# Mutating a nanobody against ribosomal protein uL23

The surface this nanobody covers on large ribosomal subunit protein uL23, from Natranaerobius thermophilus, is partly greasy and partly acidic. Hydrophobic side chains from an N-terminal loop and the C-terminal tail lie beside a short helix rich in carboxylates. All structures and binding outcomes described here are computed, and none has been measured in an experiment.

Target sequence: MDPRDVIIKPWITEQSTDQMEENKYTFVVAKDANKTQIKDAVQKLFGVKVKQVNTMNMKGKPKRLGIYQGKTPSWKKAIITLTDDSKAIDLFE

Starting nanobody: QLQLVESGGGLVQAGGSMRLSCAASRNIEDLLMGWHRQAPGKQRELVAKIRKIVALYADSVKGRFTISRDNTKNTVYLQMNSLKVEDTAVYYCAALDNRRMRTYWGQGTQVTVSS

A model of the two together, with the target as the first chain:
């Protein structure tokens, strides 16, 4: 699987920005990606050393469109912890 | 769509201080803002980044540099204290618009630290 198909985009919030101080980076990832695929993709894409991958399946939130009731799309969140000797991920690049 | 203009660079003696400014052409409140630098013959490196009130720094500048922003002026600052010769570089302002998945760069401002 192409690393760019596994790692969809950075997830940038105040919390995820603060976690970068702890060498942690948060991404939206392919729903069917496992931790091994995510680790390999991050290492290839950014040239970094990954210590740990944590994933969460994020539920769609209820929303109403007129008389219809639906949900925002569900998605998979990955929190990547780098090793202490790794270079940082530069999200601007 | 978004233009960034750096200012405030110049020549300064080692141990001195300097403040860089980055003026944005529109609201930057939701953006991750950053300062990068590139010394001659070296790769461009991240110096500091900020989103809202959370600021993070490269180890080489931690304790000496402060990134901040003024929402009313759409401006990001880099306060550089205790400057060293190795801080000599062109400093670039950057903005990441995650919604568009696009990074915008300024033209750069030269900082030269003499011994």
């Amino acid at each position: 699987m192409d690393p760019r198909d596994v790692i969809i985009k950075p997830w940038i919030t105040e919390q995820s920005t603060d976690q970068m101080e702890e060498n942690k980076y948060t991404f939206v990832v392919a729903k069917d990606a496992n931790k091994t695929q995510i680790k390999d993709a991050v290492q290839k894409l950014f040239g970094v050393k990954v210590k740990q991958v944590n994933t969460m399946n994020m539920k769609g939130k209820p929303k109403r469109l007129g008389i219809y009731q639906g949900k925002t799309p569900s998605w998979k969140k990955a929190i990547i912890t780098l090793t202490d000797d790794s270079k940082a991920i530069d999200l601007f690049e | 769509q978004l233009q960034l203009v750096e200012s405030g660079g110049g020549l300064v003696q080692a141990g001195g201080s300097m403040r860089l400014s980055c003026a944005a052409s529109r609201n930057i409140e939701d953006l991750l803002m950053g300062w990068h630098r590139q010394a001659p013959g070296k790769q461009r490196e991240l110096v500091a980044k900020i989103r809202k009130i959370v600021a993070l720094y490269a180890d080489s500048v931690k304790g000496r540099f402060t990134i901040s922003r003024d929402n009313t002026k759409n401006t990001v600052y880099l306060q550089m204290n205790s400057l060293k010769v190795e801080d000599t570089a062109v400093y670039y302002c950057a903005a990441l618009d995650n919604r568009r998945m696009r990074t915008y760069w300024g033209q750069g401002t030269q900082v030269t630290v003499s011994s």

Residues are numbered sequentially along each chain, without an antibody scheme. In the starting model, target F92 is surrounded by binder L32, H36, L46, K49, A94, L96, T103 and W105. The binder's CDR2 loop lies against the helix at target E14 to E21, while CDR3 reaches target K9, P10 and I12. Each mutant is compared with the baseline, the best design so far, which is initially this nanobody.

## L32->K and L96->F

Binder L32 in CDR1 and L96 in CDR3 both touch target I12 and F92, and L96 also meets target L91. Together the mutations are predicted to weaken binding greatly. No reliable bound structure emerges. A charge in a greasy patch or an oversized ring could be responsible.

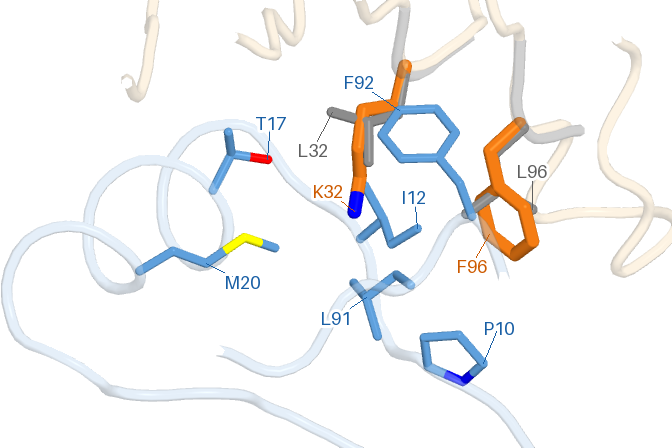
L32->K and L96->F on the baseline pose near target I12, L91 and F92, with old side chains gray, new ones orange and target residues blue. These views use one predicted model apiece and draw its polar contacts as dashes; some don't hold up in repeat predictions, and the text doesn't count them.

## G34->Y and R51->Y

Binder G34 in CDR1 only grazes target F92, while R51 in CDR2 rests on target I12, T13 and T17. This pair is predicted to be strongly deleterious. The binder's placement becomes uncertain; either ring might cause crowding, and this mutant cannot say which.

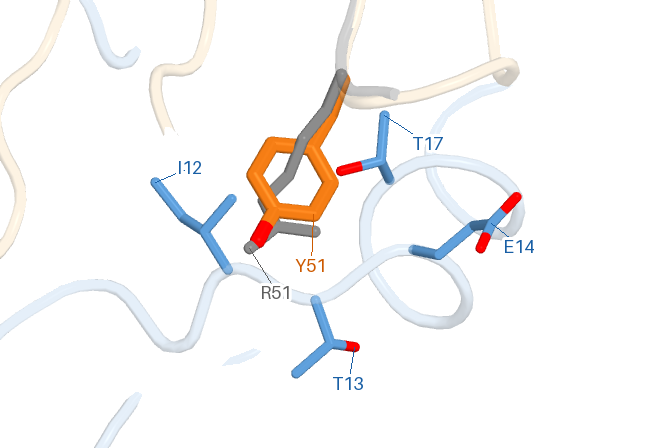
R51->Y on the baseline pose, beside target I12, T13, E14 and T17.

## L96->Y and T103->L

Binder L96 covers target I12, L91 and F92, and T103 in CDR3 both touches F92 and hydrogen-bonds to its backbone. The mutations are predicted to impair binding severely, leaving no dependable model. Leucine lacks threonine's hydroxyl, and tyrosine may be too bulky at 96.

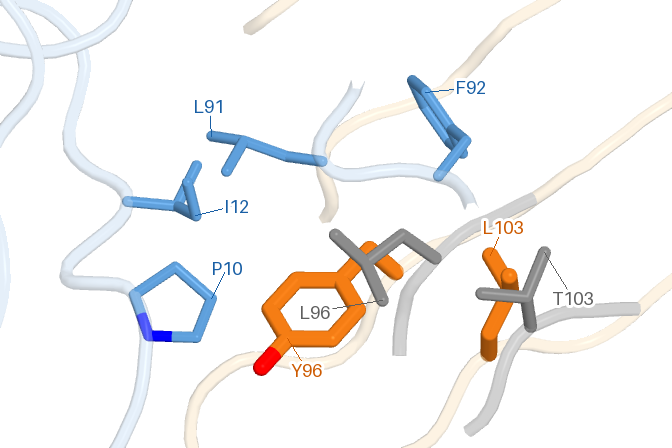
L96->Y and T103->L with target P10, I12, L91 and F92.

## N98->Q

In CDR3, binder N98 hydrogen-bonds to the backbone of target P10 and leans on I12. Lengthening it by one methylene is predicted to weaken binding sharply. The complex is poorly defined, but the amide may overshoot its partner in this background.

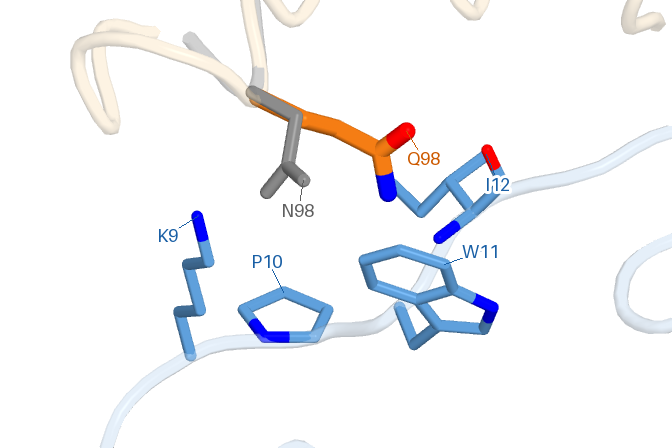
N98->Q on the baseline pose, along target K9 to I12.

## L96->V

Binder L96, against target I12, L91 and F92, now changes alone. Valine is predicted to be highly deleterious, with no settled binding mode. It is still hydrophobic but shorter and branched nearer the backbone, so reach and shape probably matter here.

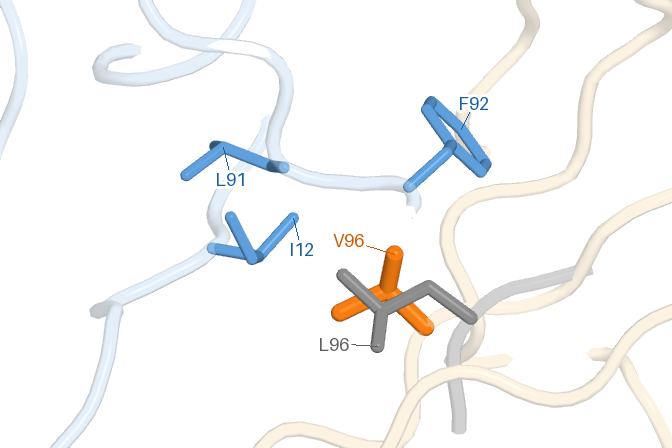
L96->V facing target I12, L91 and F92.

## I53->H

Binder I53 in CDR2 makes only glancing contact with target E14. Histidine is predicted to strengthen binding greatly, and this mutant becomes the baseline.

H53 hydrogen-bonds to target D18, suggesting that a polar ring suits the acidic helix. The interface also shifts elsewhere. Binder K49 leaves target M20 and hydrogen-bonds to Y25 and the I89 backbone, binder L32 gains target L91, and binder R51 and V54 lose target T13 and E14, respectively. The benefit may partly reflect this resettling.

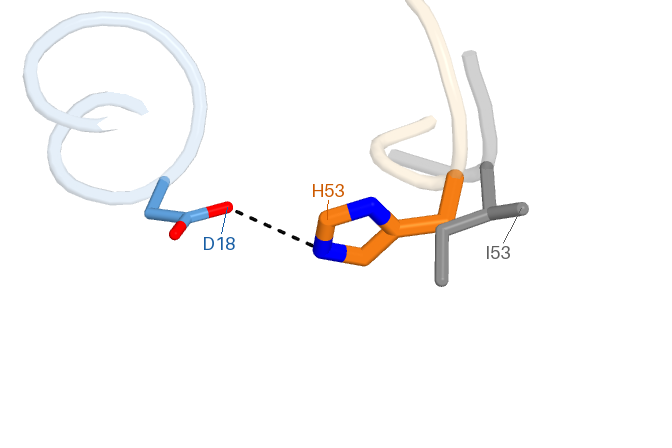
I53->H beside target D18, with the old binder overlaid on the new pose.

## A95->V and N98->I

Binder A95 in CDR3 scarcely reaches target F92, while N98 bonds to the target P10 backbone and touches I12. The double mutation is predicted to impair binding heavily. V95 remains marginal, I98 keeps the I12 contact without the hydrogen bond, and binder L56 loses target M20. The missing bond is a plausible cause, though it is not isolated.

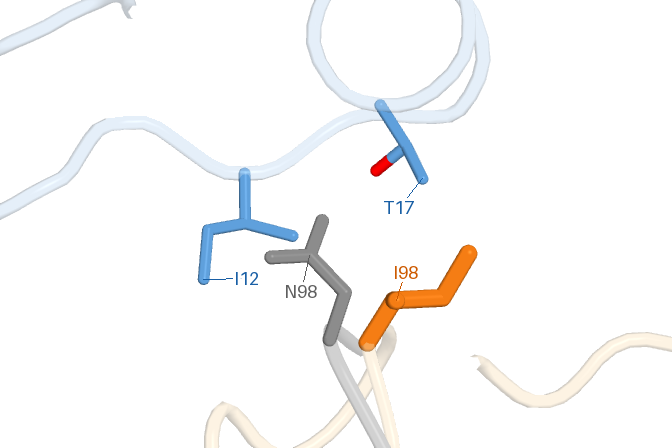
N98->I near target I12 and T17, with the old binder overlaid on the new pose.

## G34->Y

Binder G34, at the fringe of target F92, is mutated by itself. Tyrosine is predicted to be very deleterious, and no convincing complex forms. Glycine probably leaves space that F92 or the surrounding binder side chains need.

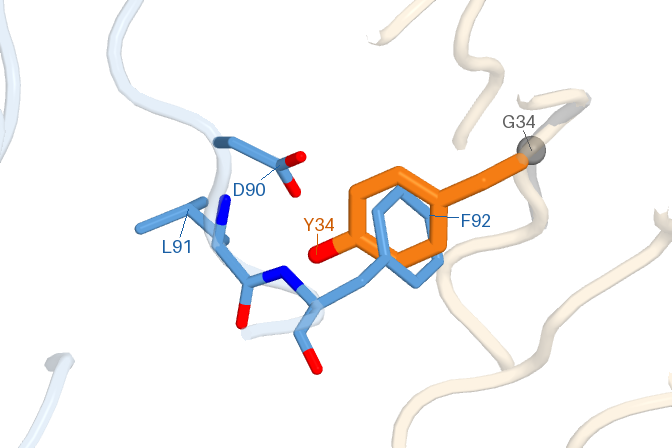
G34->Y on the baseline pose, next to target D90, L91 and F92.

## R51->N and N98->W

Binder R51 now touches target I12 and hydrogen-bonds to T17; binder N98 holds the target P10 backbone and also touches I12. Replacing both is predicted to weaken binding drastically. Without a trustworthy structure, lost reach at 51 and excess bulk at 98 remain guesses.

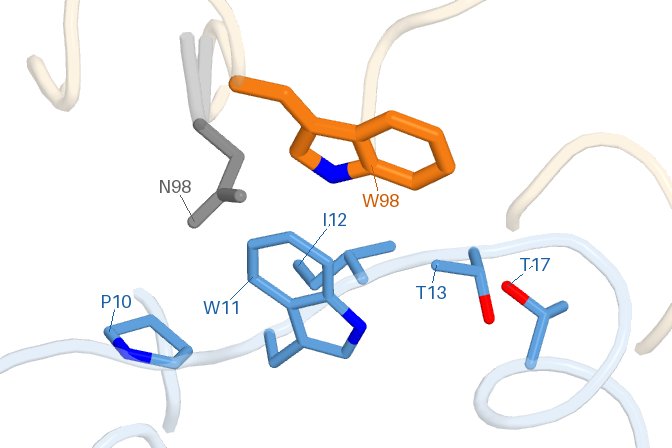
N98->W on the baseline pose, with target P10 to T13 and T17.

## L32->S

In this baseline, binder L32 lies against target L91 and F92. Serine is predicted to impair binding severely, and the binder finds no clear position. A small polar side chain presumably leaves these hydrophobic residues poorly covered.

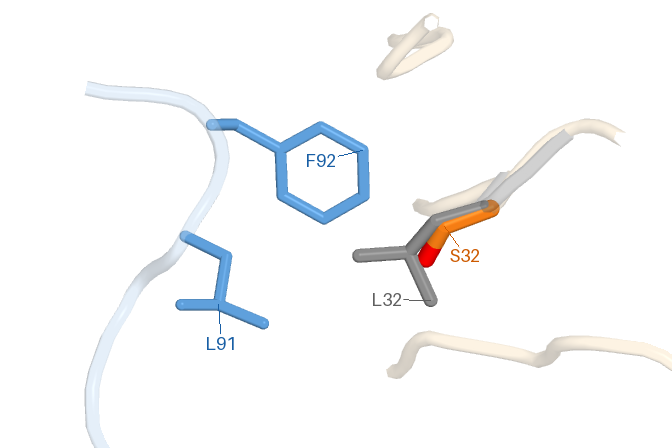
L32->S on the baseline pose, beside target L91 and F92.

## G34->Q and M101->L

Binder G34 just brushes target F92, and M101 in CDR3 lies over target K9 and P10. The combination is predicted to be strongly deleterious and yields no reliable geometry. Crowding at 34 would agree with the tyrosine result, although leucine at 101 may contribute.

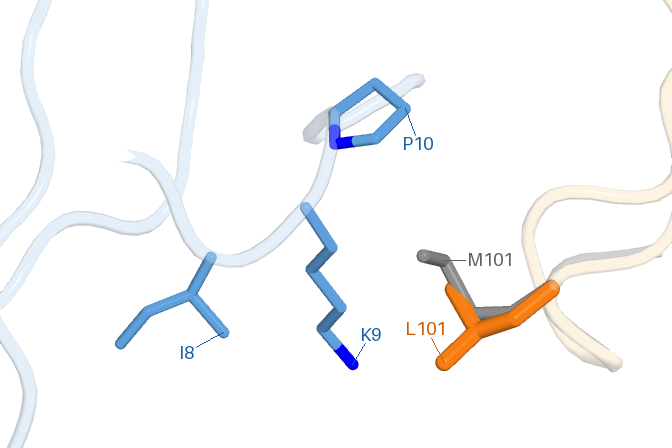
M101->L on the baseline pose, near target I8, K9 and P10.

## K49->Y and R51->Y

In CDR2, binder K49 bonds to target Y25 and the I89 backbone and touches F92, while binder R51 contacts target I12 and bonds to T17. The two tyrosines are predicted to improve binding, and both enter the baseline.

Y49 packs against target M20 and F92, and Y51 spreads across target I12, T13, E14 and T17. Binder H53 trades its bond to target D18 for hydrogen bonds to E14, one involving backbone. Binder K52 loses a salt bridge to E14, and V54 exchanges target E21 for E14. Broad aromatic packing may outweigh the lost polar contacts. Since Y51 is tolerated here, G34->Y is the likelier culprit in their earlier pairing.

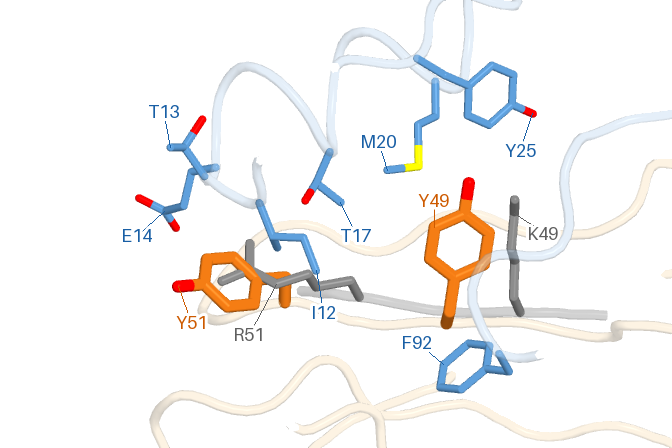
K49->Y and R51->Y with target I12 to E14, T17, M20, Y25 and F92.

## Y51->L and H53->K

Binder Y51 spans target I12 to E14 and T17, and H53 hydrogen-bonds to target E14. These mutations are predicted to weaken binding greatly. L51 touches the same residues, but K53 hardly meets E14, and binder L32 loses target L91. Lost hydrogen bonds or poorer packing without the ring could explain this. A positive charge near a carboxylate does not guarantee a salt bridge.

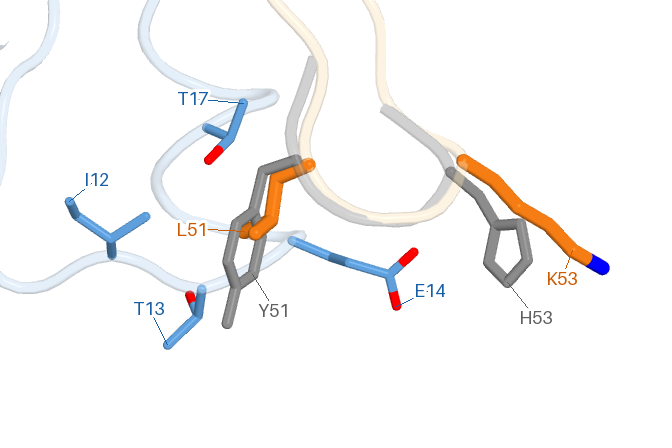
Y51->L and H53->K against target I12, T13, E14 and T17.

## K52->R and V54->N

Binder K52 and V54, both in CDR2, touch target E14, and V54 also covers target T17 and D18. The pair is predicted to be deleterious, though less so than the previous mutant. R52 stays on E14. N54 bonds to the E14 backbone and keeps T17 but loses D18, while binder H53 loses its backbone bond to E14. The new bond may come at the expense of the loop's fit.

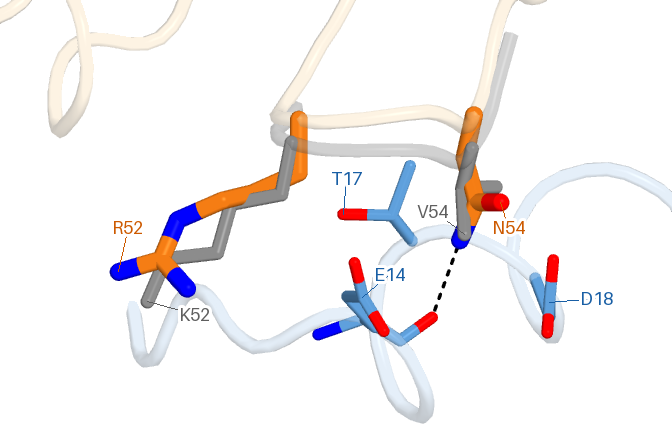
K52->R and V54->N beside target E14, T17 and D18.

## H53->L and L56->V

Binder H53 bonds to target E14, and L56 in CDR2 sits on target T17, M20 and E21. The change is predicted to be neutral, so the baseline stands. L53 retains only the backbone bond to E14, and V56 loses M20. Binder L46 gains target D90 as binder L32 loses target L91. In this background, the backbone bond may matter more than the side chain at 53.

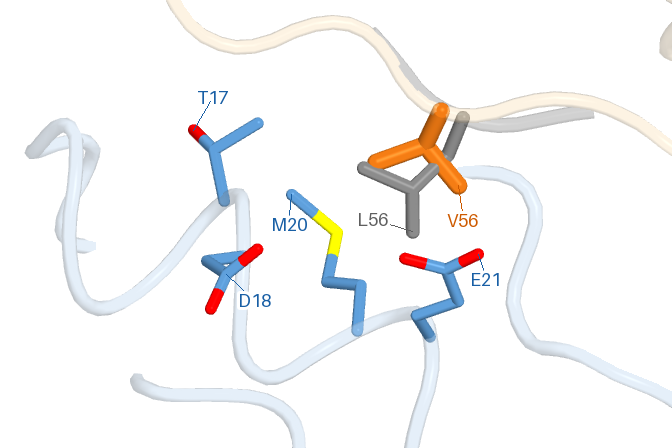
L56->V with target T17, D18, M20 and E21.

## N98->Q and M101->W

Binder N98 bonds to the target P10 backbone and touches I12, while binder M101 covers target K9 and P10. Together the mutations are predicted to strengthen binding, and both are carried forward.

Q98 still touches target I12 and now bonds to its backbone. W101 extends beyond K9 and P10 to target I7, I8, L45 and F46. Again, binder L46 gains target D90 and binder L32 loses target L91. Burying more hydrophobic surface under the indole is an attractive explanation, especially as N98->Q alone is predicted to be strongly deleterious in the starting nanobody. That background differs, however, so neither mutation can take sole credit.

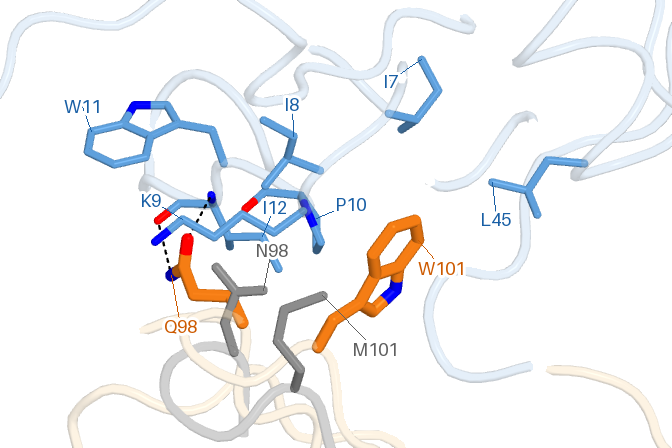
N98->Q and M101->W with target I7 to I12 and L45.

## H53->T and R100->I

Binder H53 hydrogen-bonds to target E14, whereas R100 in CDR3 has no lasting contact with the target. These mutations are predicted to leave binding about the same and are not kept. T53 reproduces the bonding to E14, its hydroxyl probably standing in for the imidazole, and I100 likewise stays out of the interface.

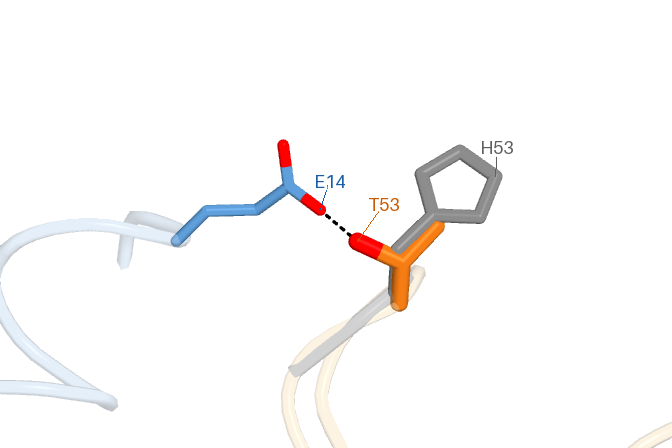
H53->T next to target E14.

## The design with K49->Y, R51->Y, I53->H, N98->Q and M101->W

The best design of the series carries these five mutations, which together are predicted to improve binding greatly over the starting nanobody.

Final sequence: QLQLVESGGGLVQAGGSMRLSCAASRNIEDLLMGWHRQAPGKQRELVAYIYKHVALYADSVKGRFTISRDNTKNTVYLQMNSLKVEDTAVYYCAALDQRRWRTYWGQGTQVTVSS

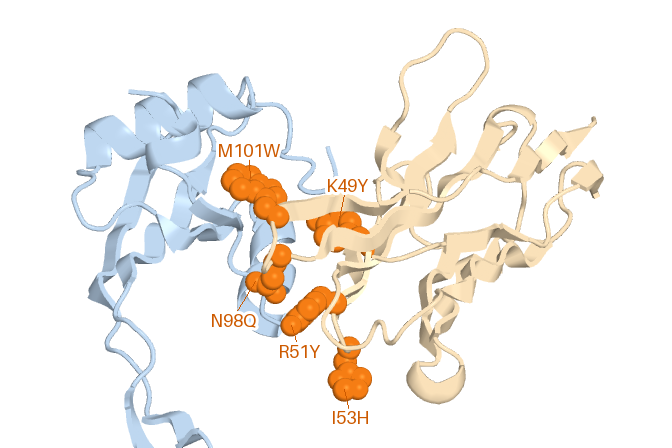
The final complex, with the target pale blue, the binder pale orange and side chains that differ from the start as orange spheres.

## What uL23 wants from a binder

The predictions favor a closely fitted hydrophobic surface around target I12 and F92, with leucine at binder 32 and 96 and glycine at 34. Binder H36, L46, A94, T103 and W105 complete the enclosure of F92, and framework R44 and K62 form salt bridges with target E93 and E21, though none of these is tested alone.

Along the target helix, the models favor tyrosines together at binder 49 and 51, with K52 and V54 retained. Position 53 appears to accept histidine, threonine or leucine, each of which keeps the backbone bond to target E14. In CDR3, they favor glutamine at 98, bonding to the target backbone, paired with tryptophan at 101, reaching target L45 and F46.

The predictions argue against shrinking the two leucines, making 32 polar or adding bulk at 34. More tentatively, because the evidence comes from double mutants, they disfavor aromatic rings at 96, lysine at 53 and hydrophobic replacements for the amide at 98.